# Edits to a minibinder against a Mesorhizobium S1 motif protein

The starting design is an 81-residue minibinder that lays two helices against the strands and loops of its target, an S1 motif domain-containing protein from Mesorhizobium.

Target sequence: MAWEIADINIGDEVAITVTVLKLLDDGRASVSIPSYGFPHSIPAPKKSKPGDELQLTGEVTRVDEENRKVTVKAGGLITVDADTIIDWTPVRRKKMSLRDEAD

Starting design: SPADAEAVRRMEPVLKELQQLLKEGIAESDVEESLDNPLFVTKQIHGDLTGGVTPKELLEILKNDDALQKFIDKMRKKAAQ

Predicted complex (target, then binder):
């Protein structure tokens, strides 16, 4: 299944693959997020180890079509290249006419 | 340390991006909330690199161009130690 950045809307849910860098206290792990340089941690499975790939999911808060960037709220605001998104769930799955009040 | 210096280099564009989002009208509470995670990780991995700044304190720094540049410069100095 494929999508384009123009299809992504604020409020949609997206997923990004991240890589475990180091286990931290309290069951969290620091992760490397593609195209995003800020330190970040997520809850990690007990058996996680450096190099494991995990999914980071969050709500889209900003879409920059011109620069092909998407900002996601996922334990903080992170801005990633659209090409790094591996899954997308639209906030609205019903097919409804936006123009028809009589429905 | 070289690891600390690299962390500052990687953090600087994100800090400037957050400042720009604040200028564009993003909710301050959203920015403040987003700072807890990276400050926690930075403390765990890079120690006192940020000078123990809280999310609220860093939010206030992000509102002022001069304050942000001074903050980044302080991190660079600490990273060079």

The binder's first helix runs past the target's Tyr36, Gly37 and Phe38 toward Arg62 and Thr79. Its second helix crosses the target's Lys73, Gly75 to Leu77, Phe38 to Ser41, Leu24 and Asp25.

All structures and binding effects here come from computation, not experiment. Each design edits one binder residue in the reference, meaning the best design so far, and is compared with it.

## Threonine 42 to methionine

Thr42, on the binder's second helix, only grazes the target's Pro39. Methionine is predicted to boost binding, and this design becomes the reference. The longer, nonpolar side chain reaches the target's Phe38 and probably covers the ring better, although the binder's Val14 and Leu15 lose touch with it.

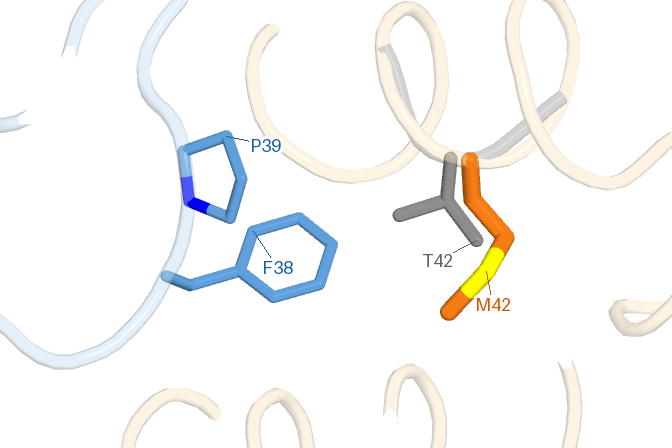
Threonine 42 to methionine near the target's Phe38 and Pro39, with the old side chain gray, the new one orange and target residues blue. Each close-up shows one of several predicted models, with close polar atoms joined by dashes; some don't hold up in repeat predictions, and the text doesn't count them.

## Glutamate 24 to lysine

The binder's Glu24, on the first helix, forms a salt bridge with the target's Arg62. Reversing its charge brings a predicted loss, so glutamate stays. Lysine places a positive charge close to the arginine, and repulsion is the likely cost.

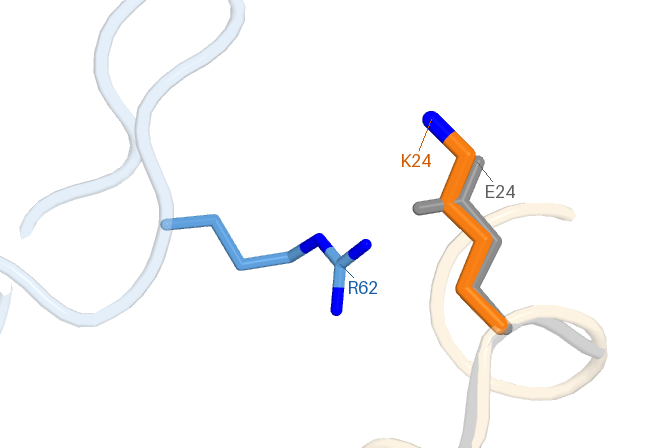
Glutamate 24 to lysine beside the target's Arg62.

## Valine 41 to tyrosine

The binder's Val41, on the second helix, rests against the target's Phe38, Pro39, His40 and Ser41. Tyrosine is expected to reduce affinity sharply and is not kept. It hydrogen-bonds to the target's Ser30 but leaves Ser41, suggesting that the ring is too large for the space valine fills.

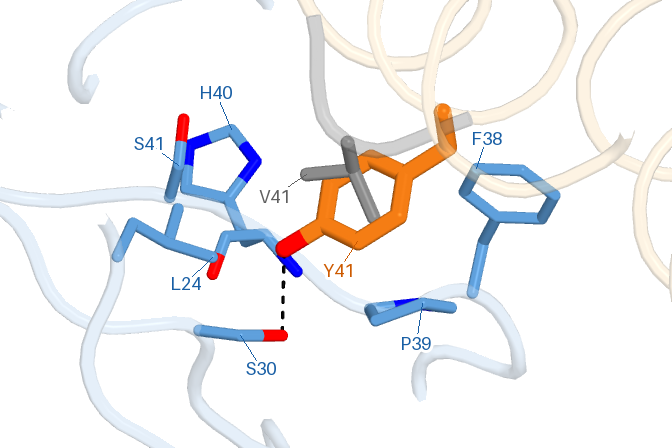
Valine 41 to tyrosine near the target's Ser30 and Phe38 to Ser41.

## Leucine 21 to phenylalanine

Leu21, on the binder's first helix, lies against the target's Arg62 and Leu77. With phenylalanine, predicted binding is greatly reduced, and leucine remains. The ring keeps both contacts and adds the target's Thr71, but the binder's Glu17 loses its salt bridge to Arg62 and its packing against Thr79. The extra bulk may disturb this corner of the interface.

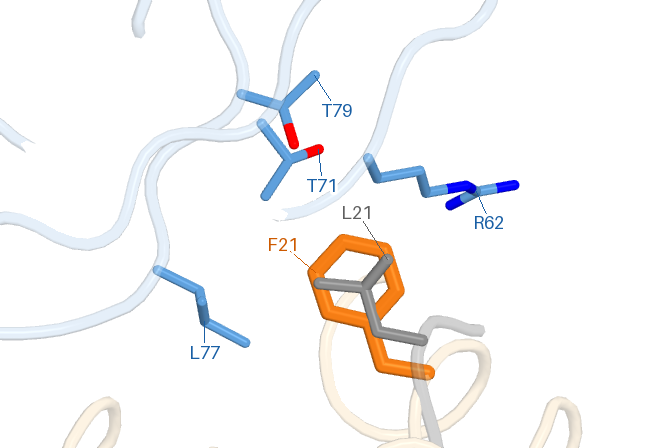
Leucine 21 to phenylalanine among the target's Arg62, Thr71, Leu77 and Thr79.

## Phenylalanine 40 to isoleucine

The binder's Phe40, on the second helix, touches the target's Leu24, Arg28 and Ser41. Isoleucine gives a large predicted loss and is dropped. It makes no lasting target contact, so nonpolar character alone seems insufficient without the ring's reach and broad face.

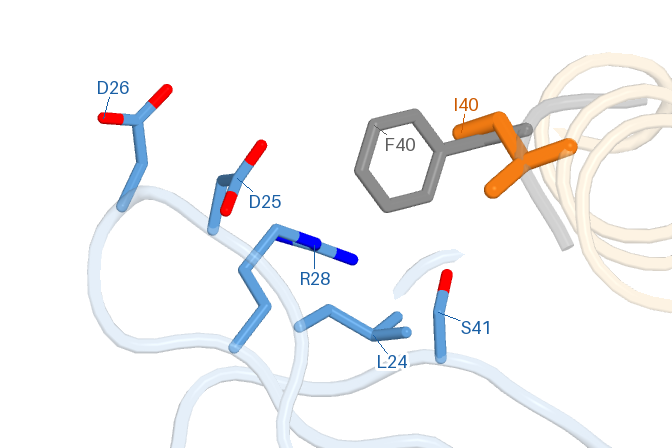
Phenylalanine 40 to isoleucine near the target's Leu24, Arg28 and Ser41.

## Asparagine 37 to glutamine

From the second helix, the binder's Asn37 hydrogen-bonds to the target's His40 and the backbone of Ser41 and Gly75. Glutamine is predicted to diminish binding severely, so asparagine stays. The longer amide keeps the backbone bonds and gains bonds to the target's Arg28 and Ser41, but loses the bond to His40. Its extra carbon may strain a closely fitted network.

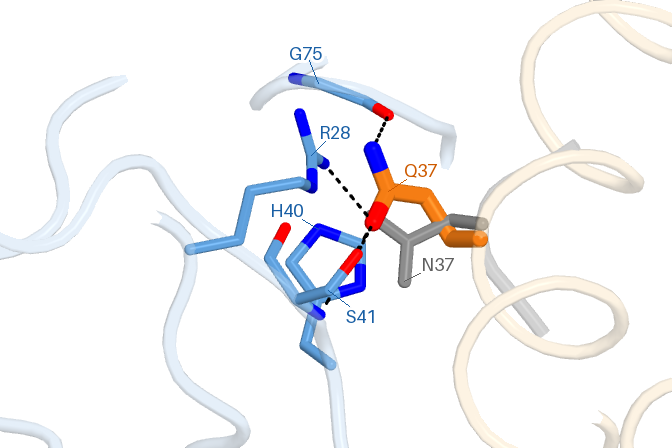
Asparagine 37 to glutamine among the target's Arg28, His40, Ser41 and Gly75.

## Valine 31 to alanine

Val31, on the binder's second helix, brushes the target's Leu77. Predicted binding is essentially unchanged with alanine, and the reference stands. Alanine has no persistent target contact, which suggests that valine's light touch contributes little.

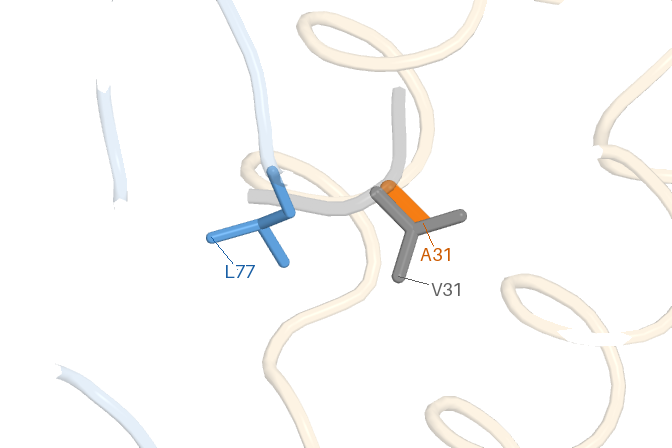
Valine 31 to alanine near the target's Leu77.

## Arginine 10 to tryptophan

Arg10, on the binder's first helix, meets the target's Gly37 and hydrogen-bonds to its backbone. Tryptophan is expected to reduce affinity and is set aside. It lies against the target's Gly37 and Phe38 without that bond, and this loop may prefer a flexible, charged neighbor to a rigid ring.

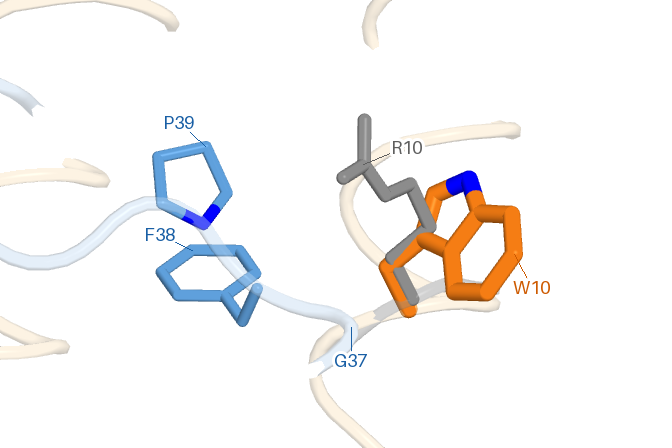
Arginine 10 to tryptophan beside the target's Gly37 and Phe38.

## Methionine 42 to leucine

The binder's Met42 sits against the target's Phe38. Leucine leaves predicted binding about the same, and methionine is retained. Leucine reaches the same ring, so either nonpolar side chain appears to serve.

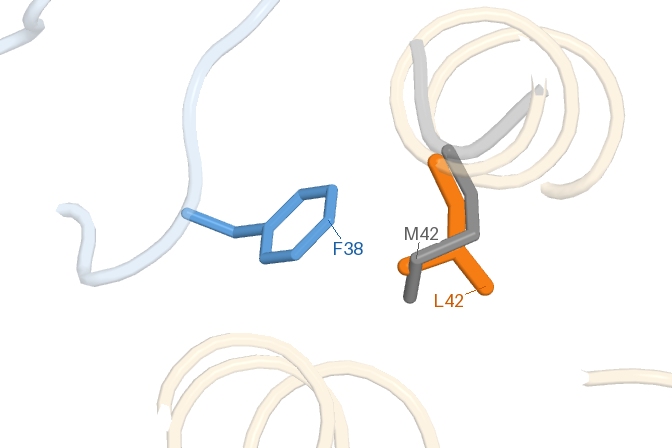
Methionine 42 to leucine beside the target's Phe38.

## Glutamate 17 to glutamine

Glu17, on the binder's first helix, forms a salt bridge with the target's Arg62 and a hydrogen bond with Thr79. The edit brings a predicted loss and is not adopted. Glutamine keeps the Thr79 bond but not the salt bridge, pointing to the negative charge as the useful feature.

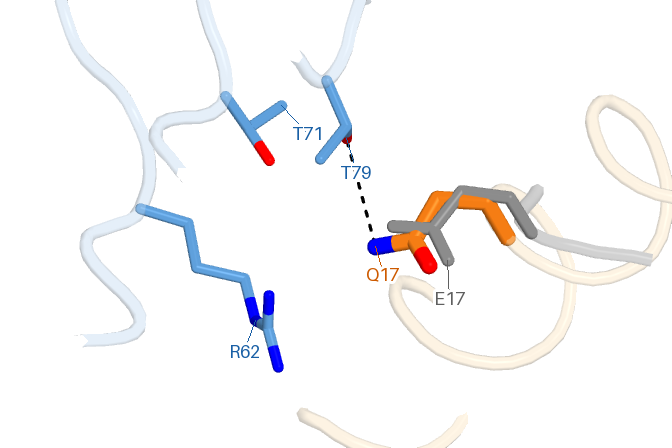
Glutamate 17 to glutamine near the target's Arg62 and Thr79.

## Glutamate 24 to serine

The binder's Glu24 pairs with the target's Arg62. With serine, predicted binding is about level, and the reference is kept. Serine makes no stable target contact, so this salt bridge looks dispensable. The earlier predicted loss with lysine probably reflects repulsion more than a missing bond.

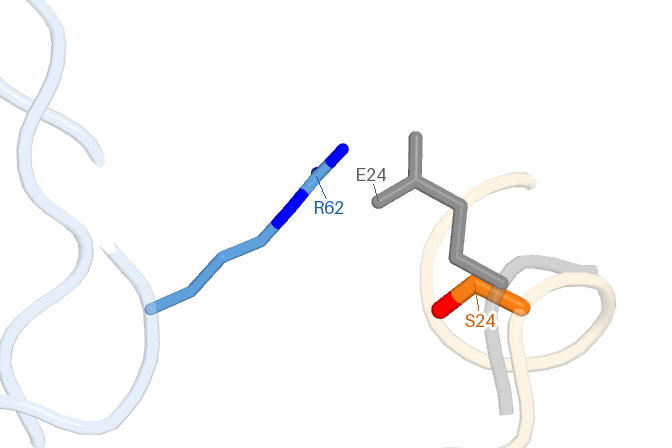
Glutamate 24 to serine near the target's Arg62.

## Leucine 21 to lysine

The binder's Leu21 contacts the target's Arg62 and Leu77. Lysine is predicted to diminish binding greatly and is discarded. It hydrogen-bonds to the target's Thr79 but gives up both original contacts, and the binder's Glu17 loses its salt bridge. Together with the phenylalanine design, this suggests a need for an uncharged side chain of moderate size.

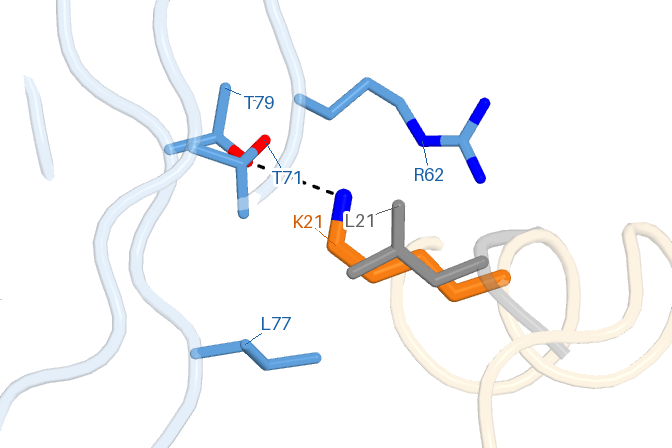
Leucine 21 to lysine among the target's Arg62, Leu77 and Thr79.

## Serine 34 to alanine

Ser34, on the binder's second helix, nestles against the target's Gly76 and Leu77 and hydrogen-bonds to the Leu77 backbone. Alanine produces a large predicted loss, so serine stays. The variant cannot be placed reliably on the target, leaving its contacts unknown. The missing hydroxyl may be what anchors the helix here.

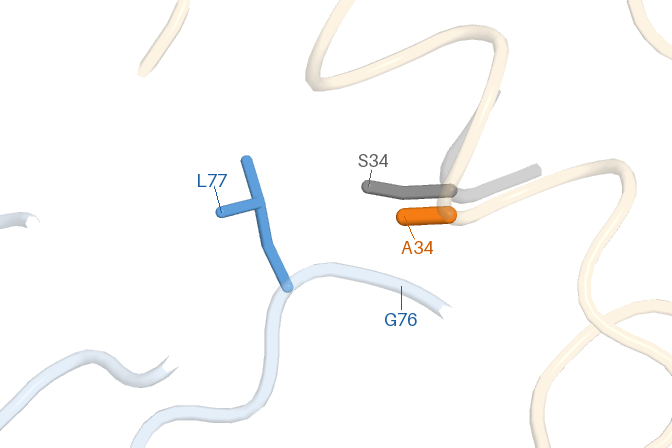
Serine 34 to alanine near the target's Gly76 and Leu77, with the variant overlaid on the reference's pose.

## Proline 38 to isoleucine

The binder's Pro38, on the second helix, leans on the target's Phe38. Isoleucine is expected to enhance affinity, and the edit joins Met42 in a new reference. It touches the same ring, while the binder's Asp30 and Glu33 gain packing against the target's Lys73, Leu77 and Gly75. The binder's Glu17 loses its salt bridge, and its Leu21 leaves Leu77. A larger nonpolar side chain and the removal of proline's backbone constraint may both help seat the helix.

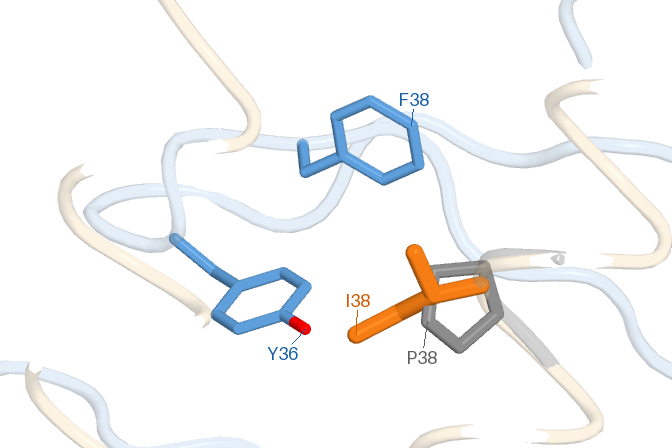
Proline 38 to isoleucine near the target's Tyr36 and Phe38.

## Glutamate 17 to tyrosine

In this reference, the binder's Glu17 touches and hydrogen-bonds to the target's Thr79. Predicted binding is reduced with tyrosine, and glutamate remains. Tyrosine bonds to the target's Thr71 instead, and the binder's Leu18 loses contact with the target's Leu77. Like glutamine, it removes a negative charge near Arg62, which may matter even without a steady salt bridge.

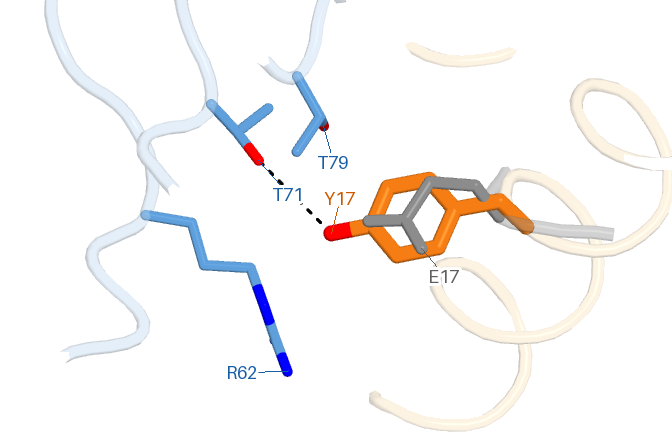
Glutamate 17 to tyrosine among the target's Arg62, Thr71 and Thr79.

## Asparagine 37 to aspartate

The binder's Asn37 hydrogen-bonds to the target's His40 and Ser41 and to the backbone of Ser41 and Gly75. Aspartate is predicted to diminish binding and is not carried forward. It keeps the bonds to His40 and Ser41 but loses Gly75, probably because a carboxylate cannot donate a hydrogen bond. Both length and amide chemistry thus seem to matter.

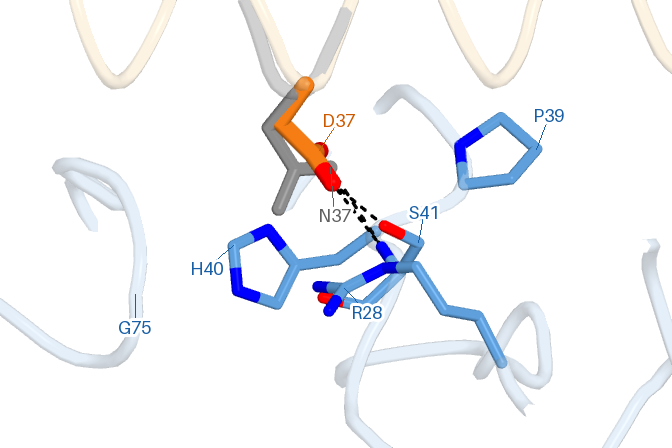
Asparagine 37 to aspartate among the target's His40, Ser41 and Gly75.

## Arginine 10 to lysine

The binder's Arg10 now only skims the target's Gly37 and Phe38. Lysine makes no clear difference to predicted binding, so arginine stays. It touches the same residues just as lightly and, unlike tryptophan, preserves the charge and flexibility that may suit this position.

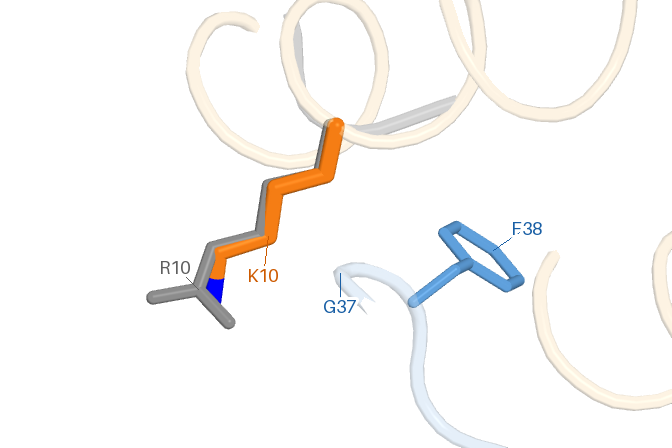
Arginine 10 to lysine beside the target's Gly37 and Phe38.

## Isoleucine 38 to serine

The binder's Ile38 lies against the target's Phe38. Serine is expected to reduce affinity steeply, and isoleucine is retained. Serine still touches the ring and adds a hydrogen bond to the backbone of the target's Pro39, but offers far less nonpolar surface than isoleucine or proline. Covering the ring therefore appears more important than simply removing proline.

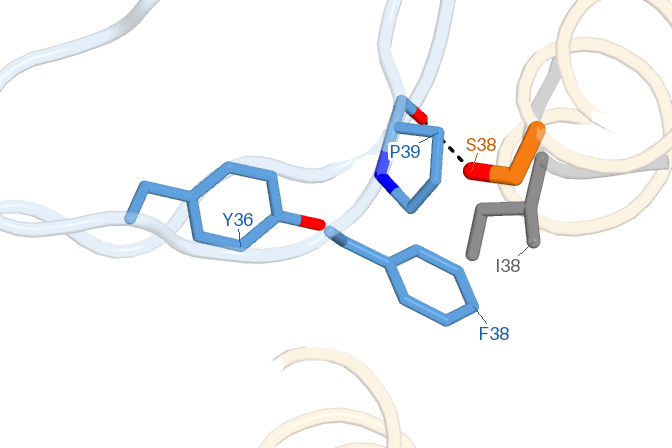
Isoleucine 38 to serine near the target's Phe38 and Pro39.

## Isoleucine 45 to leucine

Ile45, on the binder's second helix, contacts the target's Leu24. With leucine, predicted binding is improved, and this design becomes the reference. Leucine meets the target's Pro39 instead, and the binder's Val41 regains contact with the target's His40. The different branching may let the helix settle more snugly.

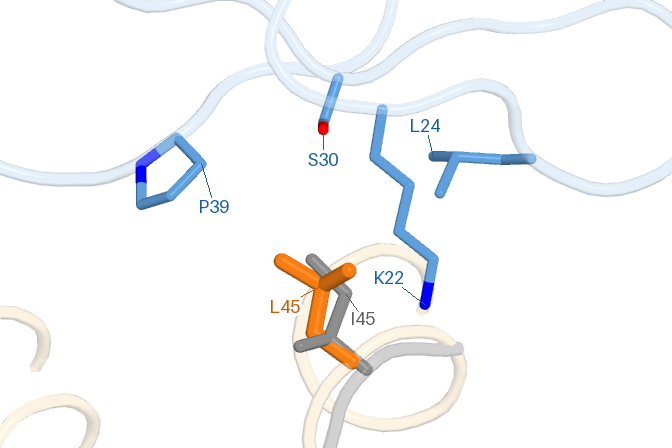
Isoleucine 45 to leucine near the target's Leu24 and Pro39.

## The resulting design

The best design carries three edits: threonine 42 to methionine, proline 38 to isoleucine and isoleucine 45 to leucine. It shows a large predicted gain over the start, with a confidently modelled interface.

Final design: SPADAEAVRRMEPVLKELQQLLKEGIAESDVEESLDNILFVMKQLHGDLTGGVTPKELLEILKNDDALQKFIDKMRKKAAQ

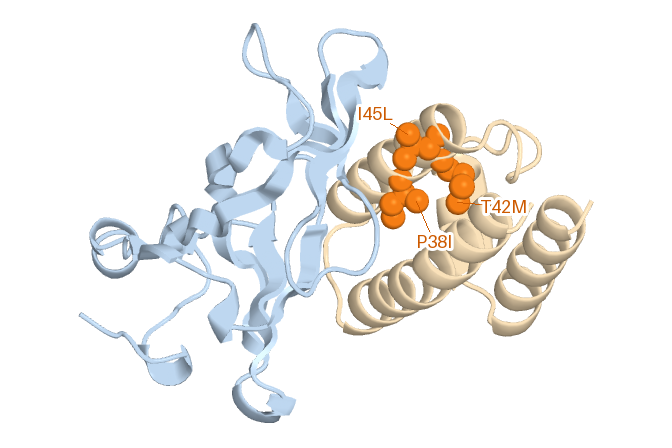
The whole final complex, with the target pale blue, the binder pale orange and the changed side chains as orange spheres.

## What the target asks of a binder

The predictions favor nonpolar cover over the target's Phe38 and Pro39, supplied by the binder's second helix: isoleucine at 38, compact valine at 41, methionine or leucine at 42, and leucine at 45. Beside these, the binder's Phe40 provides a ring that reaches the target's Leu24 and Arg28.

They also favor short polar side chains that bond to the target's backbone, with the binder's Ser34 meeting Leu77 and its Asn37 bridging Ser41 and Gly75. On the first helix, leucine at 21 and glutamate at 17 suit the surface around the target's Arg62. Binder positions 10, 24 and 31 are more forgiving, accepting lysine, serine and alanine, respectively.

The predictions argue against positive charge at binder positions 21 and 24, aromatic rings at 10, 17, 21 and 41, and serine at 38. They also disfavor losing the charge at 17, the hydroxyl at 34 or the ring at 40, and lengthening or charging the side chain at 37. Several designs add a hydrogen bond yet lose predicted affinity, so fit appears to count for more than extra contacts.